The target is a bacterial molybdopterin synthase sulfur carrier subunit.

Target sequence: MKLRILFFASLRDASGVGEKQMDVEPGQSVADLWQGVSAGFEQLPAKVLCAVNQEYVDNDYLLQEGDIEVAFFPPVTGG

Starting minibinder sequence: SKEFRENIRALMEFIERILKKNKEFDEELMRAFAQAIFQVVMAYVPREERKKTLRKYLRLFLEYAKKNYSEEDMKKIRKIVREFLKKV

Backbone model:
């Protein structure tokens, strides 16, 4: 399935892109997706906050058919 | 700058959409949004304009949140906003 991947704030700065499209297999987690898209960027964090179709989700959320957008934004650093 | 305008516009539009769609209050999410605004301002705005600019966009964030959350929840968001304003 095709997903629009959005990167915000420091994630946009470190990756150099605000948006990209990718073909993604249904059934993988948002955490798996992040690991794939963040590979090769040393300054990106291992964990991020996520929204799928503009709904805030846990990293364990499994991508499914009908999902069209995944947005990533930086974790809260105060913890 | 062009990079600031593109980044902050995209972020604020996303925040507005998320708040409209996610009615359950989540303090961690609110803190993450305030932090994201802070990061964009710190990355692209000249030092002498950072406080003014940060205040502007954090107020816009509060306006979006007010449309969707109770006054009790808004007290928590305003506290978060004040914490980030102190950092500049």

All structures and binding outcomes here are computed predictions, not measurements.

The E6D/A36Y mutant is predicted to bind more weakly than the starting sequence, which remains the parent sequence, the best design so far. Binder Glu6, on helix 1, only grazes target Arg12, and binder Ala36, on helix 2, grazes target Ala9. The mutant cannot be placed reliably on the target, perhaps because a tyrosine ring is too large for position 36.

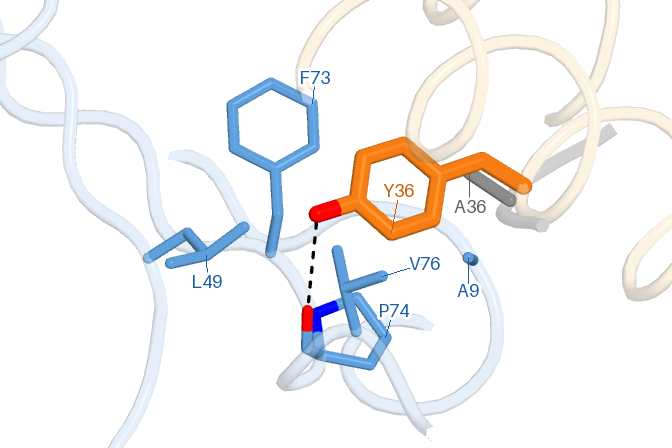
A36Y near target Ala9, Phe73 and Pro74, with the old side chain gray, the new one orange and target residues blue. Dashes in these pictures mark polar contacts in a single prediction; the text goes by what most predictions agree on, which may be fewer bonds.

F14D/I18K, applied to the parent sequence, yields a much looser predicted binder. On helix 1, Phe14 lies against target Phe8, Ala51, Ala71 and Phe73, while binder Ile18 meets target Gln54. No dependable complex emerges, plausibly because charges are costly to bury on this largely hydrophobic surface.

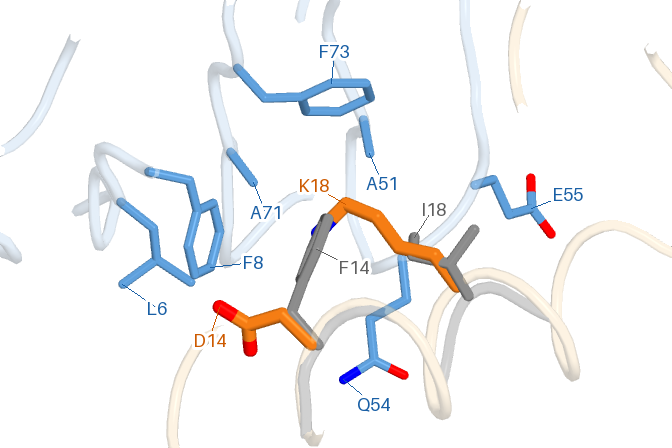
F14D/I18K laid onto the parent's pose, near target Phe8, Ala51, Gln54 and Phe73.

The computed affinity conferred by N7W/K21S trails far behind that of the parent sequence. Binder Asn7 rests against target Arg12, and binder Lys21, at the end of helix 1, hydrogen-bonds to the backbone of target Asn53. The mutant's placement is uncertain, but serine is probably too short for that bond, and tryptophan may crowd its neighbours.

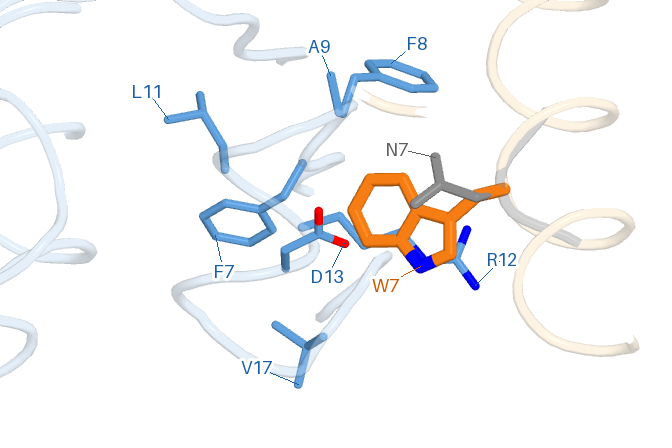
N7W laid onto the parent's pose, near target Phe8, Arg12 and Asp13.

As for R17S/A36I, the binder ends up binding worse in the prediction, with no trustworthy pose. Serine may give up the contact between binder Arg17 and target Gln54, while isoleucine again adds bulk at binder position 36. Either could be responsible.

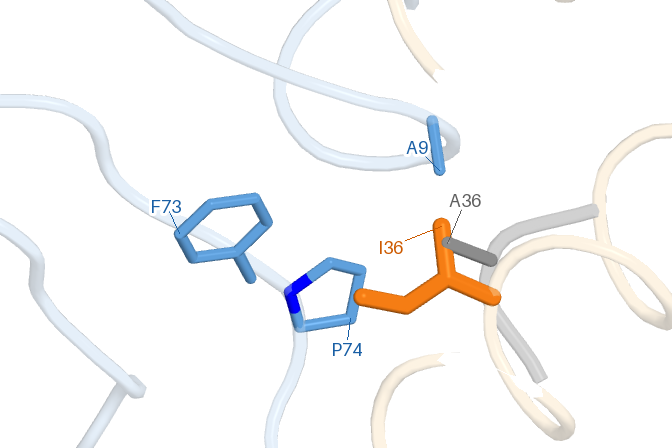
A36I beside target Ala9, Phe73 and Pro74.

After F14A/R17K, the binder is expected to hold the target far more tightly, and this mutant becomes the parent sequence. Binder Ala14 keeps only target Phe8 among the phenylalanine's partners, and binder Lys17 meets target Gln54 as arginine did. Elsewhere, binder Asn7 gains a hydrogen bond to target Arg12, and binder Leu11 and Ile18 reach target Phe73 and Ala51, respectively. Removing the ring may let helix 1 settle more snugly, although the two substitutions are not tested separately.

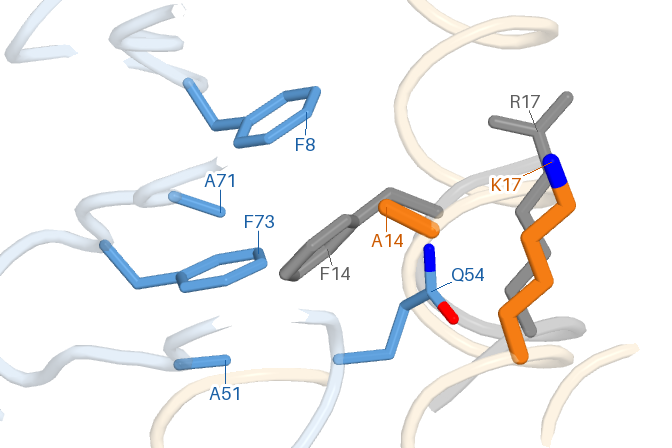
F14A/R17K with target Phe8, Ala51, Gln54 and Phe73.

Bearing R31F/Q39A, the binder is predicted to bind much less strongly than the parent sequence. On helix 2, Phe31 preserves the arginine's contact with target Val76. Binder Gln39, however, touches target Ala9 and Pro74 and hydrogen-bonds to both the backbone and side chain of target Ser10. Alanine makes no lasting contact, which likely explains the drop.

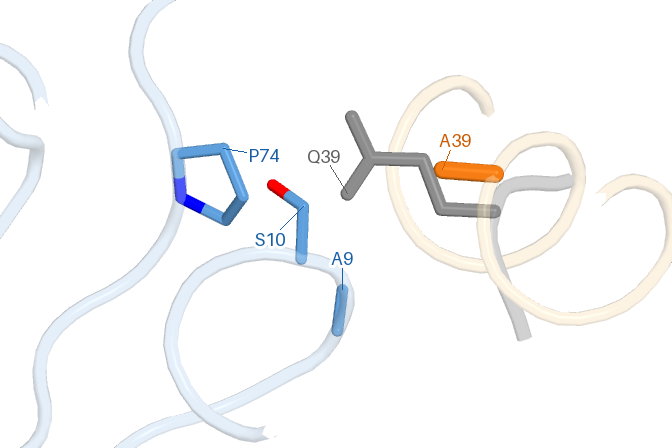
Q39A beside target Ala9, Ser10 and Pro74.

The N22D/A32E mutant is predicted to show far weaker binding than the parent sequence. Asn22, in the binder's loop, hydrogen-bonds to the backbone of target Gln54 and Tyr56, and Ala32, on helix 2, sits against target Leu49. Without a reliable pose, we can only infer the cause: aspartate lacks the amide's hydrogen-bond donor, and glutamate brings bulk and charge to a nonpolar spot.

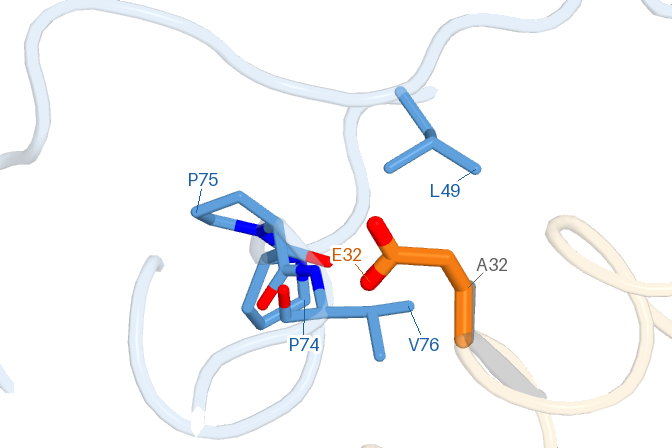
A32E laid onto the parent's pose, near target Leu49, Pro74 and Val76.

Q35L/A43R yields a tighter predicted binder, and both helix 2 substitutions are carried forward. Binder Gln35 hydrogen-bonds to the backbone of target Pro75 and Thr77, whereas leucine makes hydrophobic contact with target Val76. Binder Ala43 hardly reaches target Asp13, but the long, positive arginine forms a salt bridge with it. Together, these gains appear to outweigh the lost bonds.

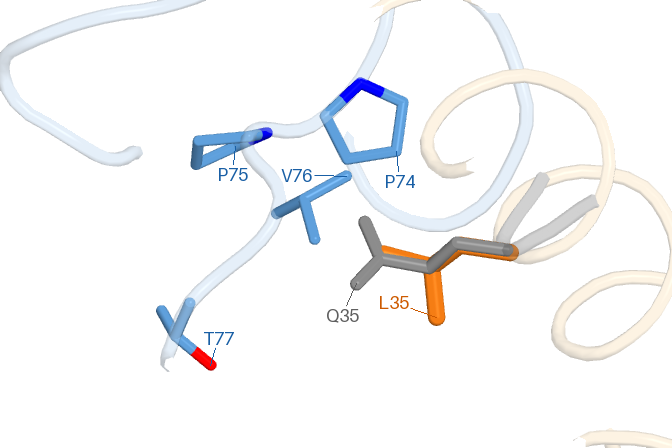
Q35L alongside target Pro74, Pro75, Val76 and Thr77.

The modelled affinity conferred by N7E/A32G roughly equals that of the parent sequence, which is retained. Binder Glu7 replaces a hydrogen bond to target Arg12 with a salt bridge, while binder Gly32 largely lets go of target Leu49. Binder Leu35 and Ala36 gain contact with target Pro74, but binder Arg43 nears the like-charged target Arg12, and some contacts with target Asp13 disappear. Gains and losses seem to cancel.

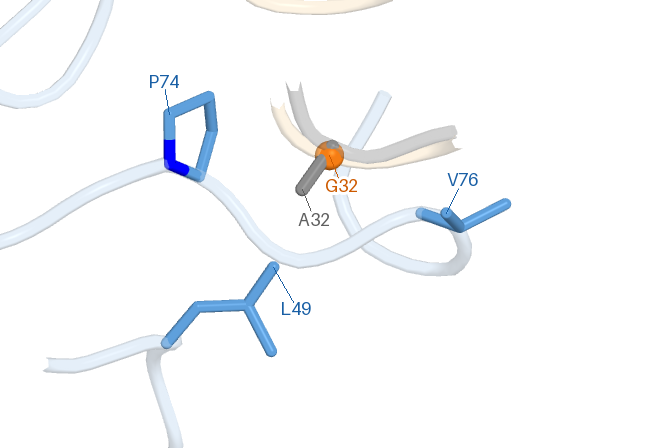
A32G near target Leu49, Pro74 and Val76.

As for K17H/K21Q, predicted binding ends up much worse. Binder His17 adds a hydrogen bond to target Gln54, but binder Gln21, though still touching that residue, loses the lysine's bond to the backbone of target Asn53. Binder Asn22 also slips off target Glu55. The new bond apparently cannot make up for these losses.

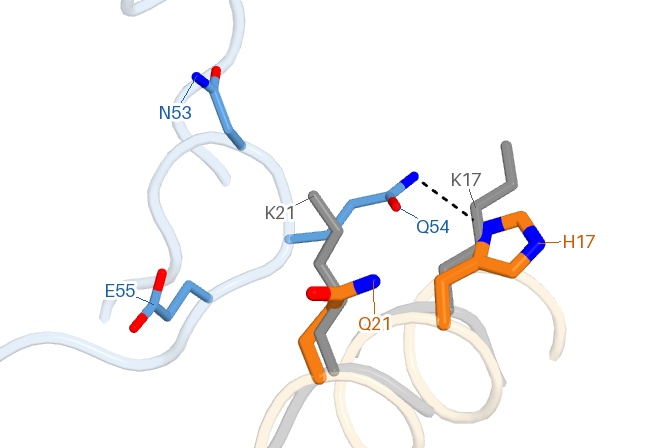
K17H/K21Q with target Asn53, Gln54 and Glu55.

After K21T/N22L, the modelled binder holds the target far more loosely than the parent sequence does. Binder Thr21 bonds to the target backbone at Gln54 instead of Asn53. Binder Leu22 still touches target Tyr56, but its hydrocarbon side chain cannot reproduce the asparagine's hydrogen bonds, suggesting that this stretch of target needs well-placed polar partners.

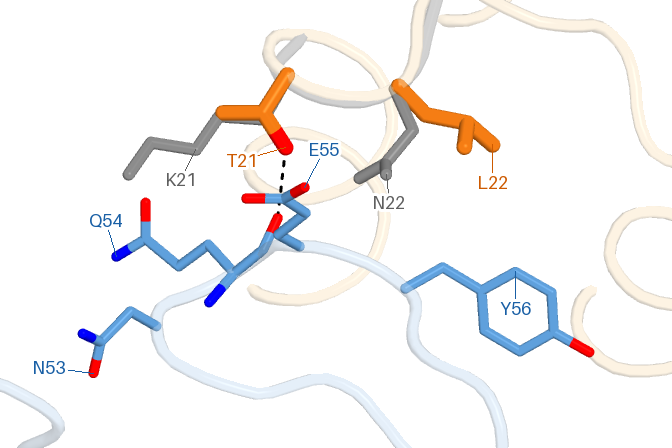
K21T/N22L beside target Asn53, Gln54, Glu55 and Tyr56.

Bearing L35V/Q39H, the binder is expected to bind less strongly. The shorter binder Val35 only brushes target Val76. Binder His39 keeps the bond to the backbone of target Ser10 and adds one to target Asp13, but loses the bond to the serine's side chain. Both reach and hydrogen-bond geometry may matter here.

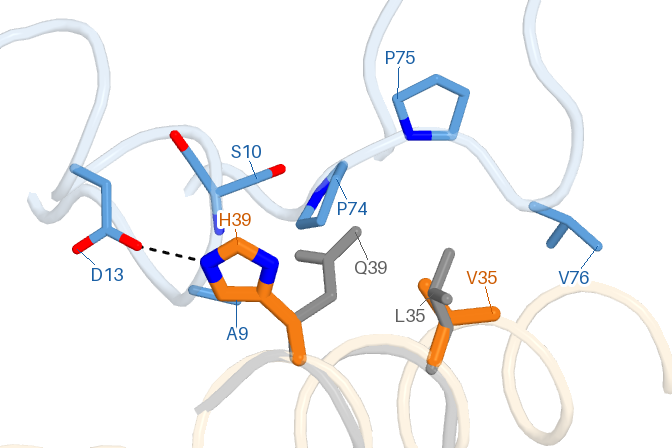
L35V/Q39H with target Ser10, Asp13, Pro75 and Val76.

The K17R/E28D mutant is predicted to show weaker binding than the parent sequence. Binder Arg17 touches target Gln54 as lysine does. On helix 2, shortening Glu28 to aspartate loosens its contact with target Leu49, and binder Leu35 loses target Val76, so poorer packing of this helix is a plausible cause.

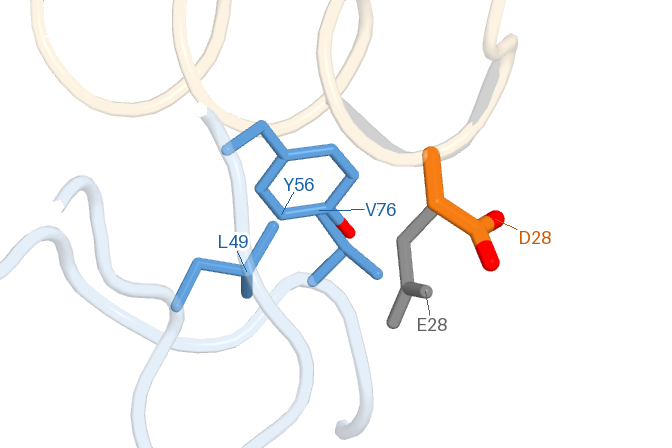
E28D near target Leu49, Tyr56 and Val76.

D26I/R43H yields a looser binder in the computation. In the binder's loop, Ile26 lies against target Tyr56 as aspartate does. Binder His43 still touches target Asp13, but histidine is mostly uncharged at neutral pH, and the missing salt bridge probably contributes to the decline.

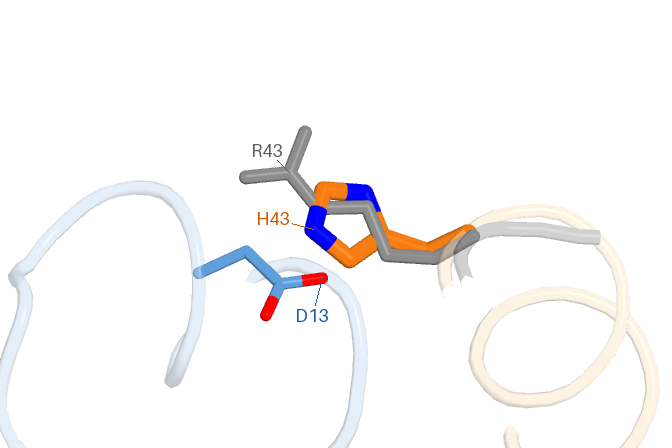
R43H beside target Asp13.

The predicted affinity conferred by N7D/N22Y falls far below that of the parent sequence. Binder Asp7 forms a salt bridge with target Arg12, while binder Tyr44 loses its hydrogen bond to target Asp13. Both also happen in the neutral N7E/A32G mutant, so suspicion falls on binder Tyr22, which touches target Tyr56 but forfeits the asparagine's bonds to the target backbone.

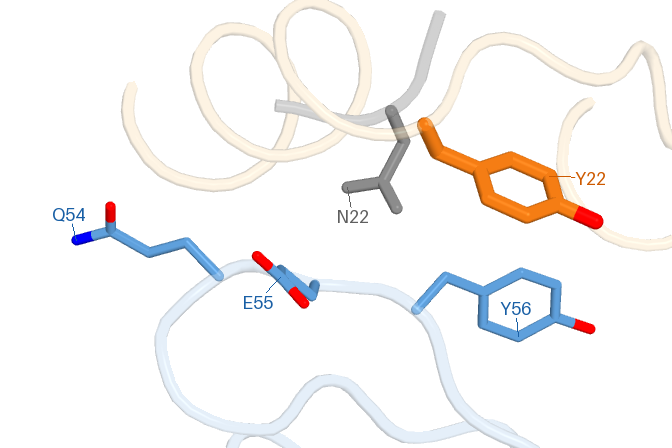
N22Y with target Gln54, Glu55 and Tyr56.

As for A10M/A32S, the binder ends up with better predicted binding and becomes the parent sequence. On helix 1, Ala10 skims target Phe8, and methionine extends this light contact to target Leu6 and Glu19. Binder Ser32 stays against target Leu49 and adds a hydrogen bond to the backbone of target Pro74. Binder Leu29 now meets target Leu49, and binder Leu35 and Ala36 meet target Pro74. A small hydroxyl seems to suit this site, though methionine may share the credit.

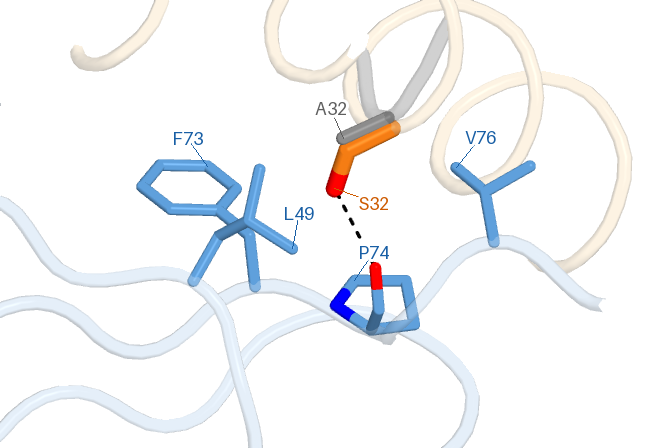
A32S among target Leu49, Phe73, Pro74 and Val76.

After N22Y/L29Y, the binder is expected to hold on much more loosely than the parent sequence does. No convincing complex is found. Binder Tyr22 presumably loses the loop's hydrogen bonds again, and a ring may not fit where binder Leu29 nestles against target Leu49 and Tyr56.

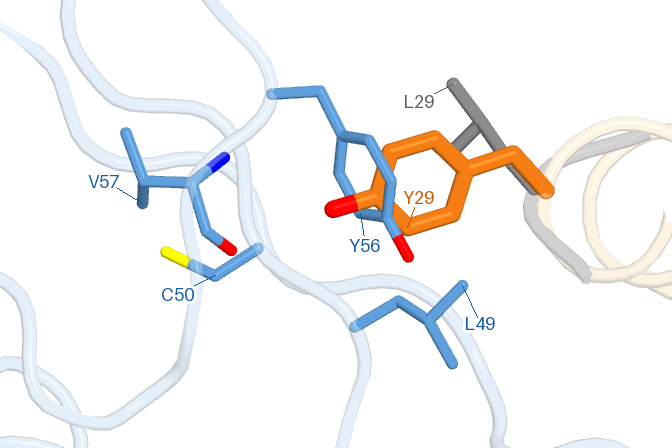
L29Y laid onto the parent's pose, near target Leu49 and Tyr56.

Bearing M10Y/S32W, the binder is computed to bind far less strongly. Its placement is unresolved, but tryptophan removes the hydroxyl of binder Ser32 and probably overfills the space by target Leu49 and Pro74. The effect of replacing the binder's lightly engaged Met10 is unclear.

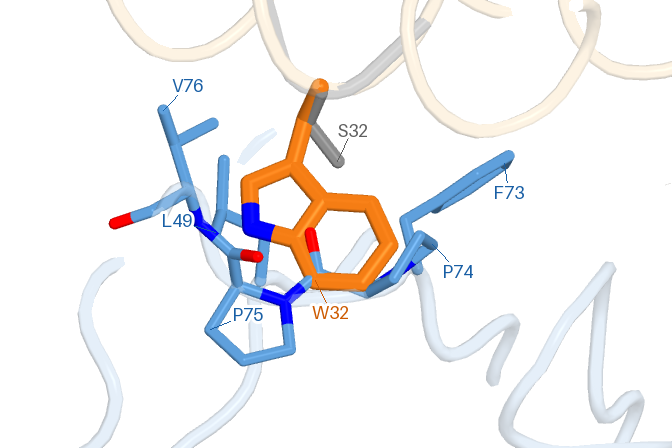
S32W laid onto the parent's pose, near target Leu49, Phe73 and Pro74.

The K21E/E28M mutant is expected to bind far more weakly than the parent sequence. It has no reliable pose, but glutamate cannot donate the hydrogen bond that binder Lys21 gives to the backbone of target Asn53. Whether methionine can stand in for binder Glu28 against target Leu49 is unknown.

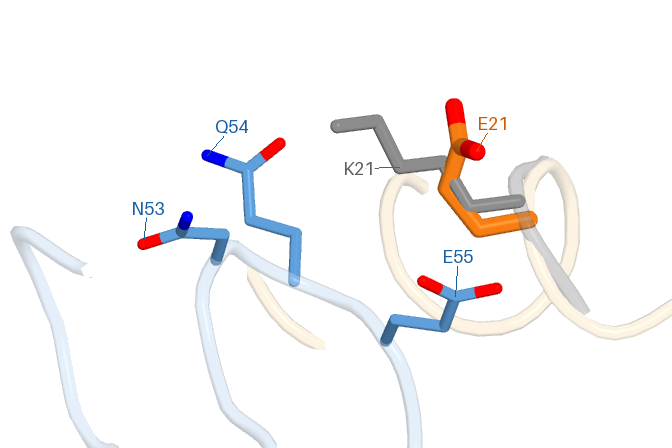
K21E near target Asn53, Gln54 and Glu55.

The best design overall carries A10M/F14A/R17K/A32S/Q35L/A43R. It is predicted to bind far better than the starting sequence, with a confidently modelled interface.

Final sequence: SKEFRENIRMLMEAIEKILKKNKEFDEELMRSFALAIFQVVMRYVPREERKKTLRKYLRLFLEYAKKNYSEEDMKKIRKIVREFLKKV

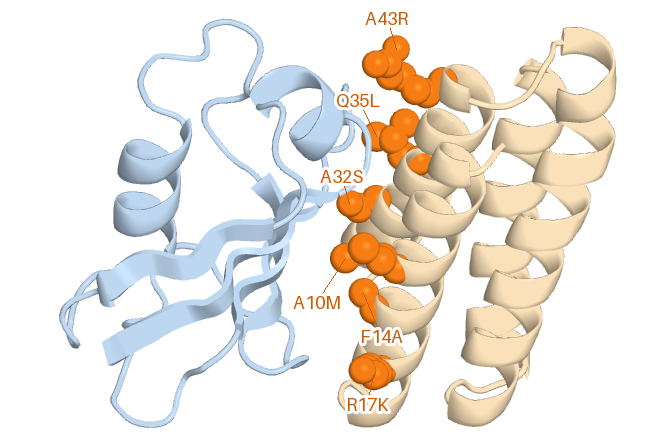
The final complex, with the target pale blue, the binder pale orange and the side chains that differ from the start as orange spheres.

Because substitutions come in pairs, preferences at single positions are inferences. On binder helix 1, the predictions favor a small Ala14 between hydrophobic Leu11 and Ile18, together covering target Phe8, Ala51 and Phe73. Binder Asn7 pairs with target Arg12, and binder Lys17 with target Gln54. The hydrogen-bond donors of binder Lys21 and Asn22 appear especially important for gripping the target backbone at Asn53, Gln54 and Tyr56: every mutant that replaces either has much weaker predicted binding.

On helix 2, the predictions favor Glu28, the leucines at 29 and 35, and the small Ser32 and Ala36, set against the target patch of Leu49, Pro74 and Val76. They also favor the amide of binder Gln39 for target Ser10, and the positive charge of binder Arg43 for target Asp13. They argue against charges at binder positions 14 and 18, bulk at 32 and 36, and shorter side chains at 28, 35, 39 and 43.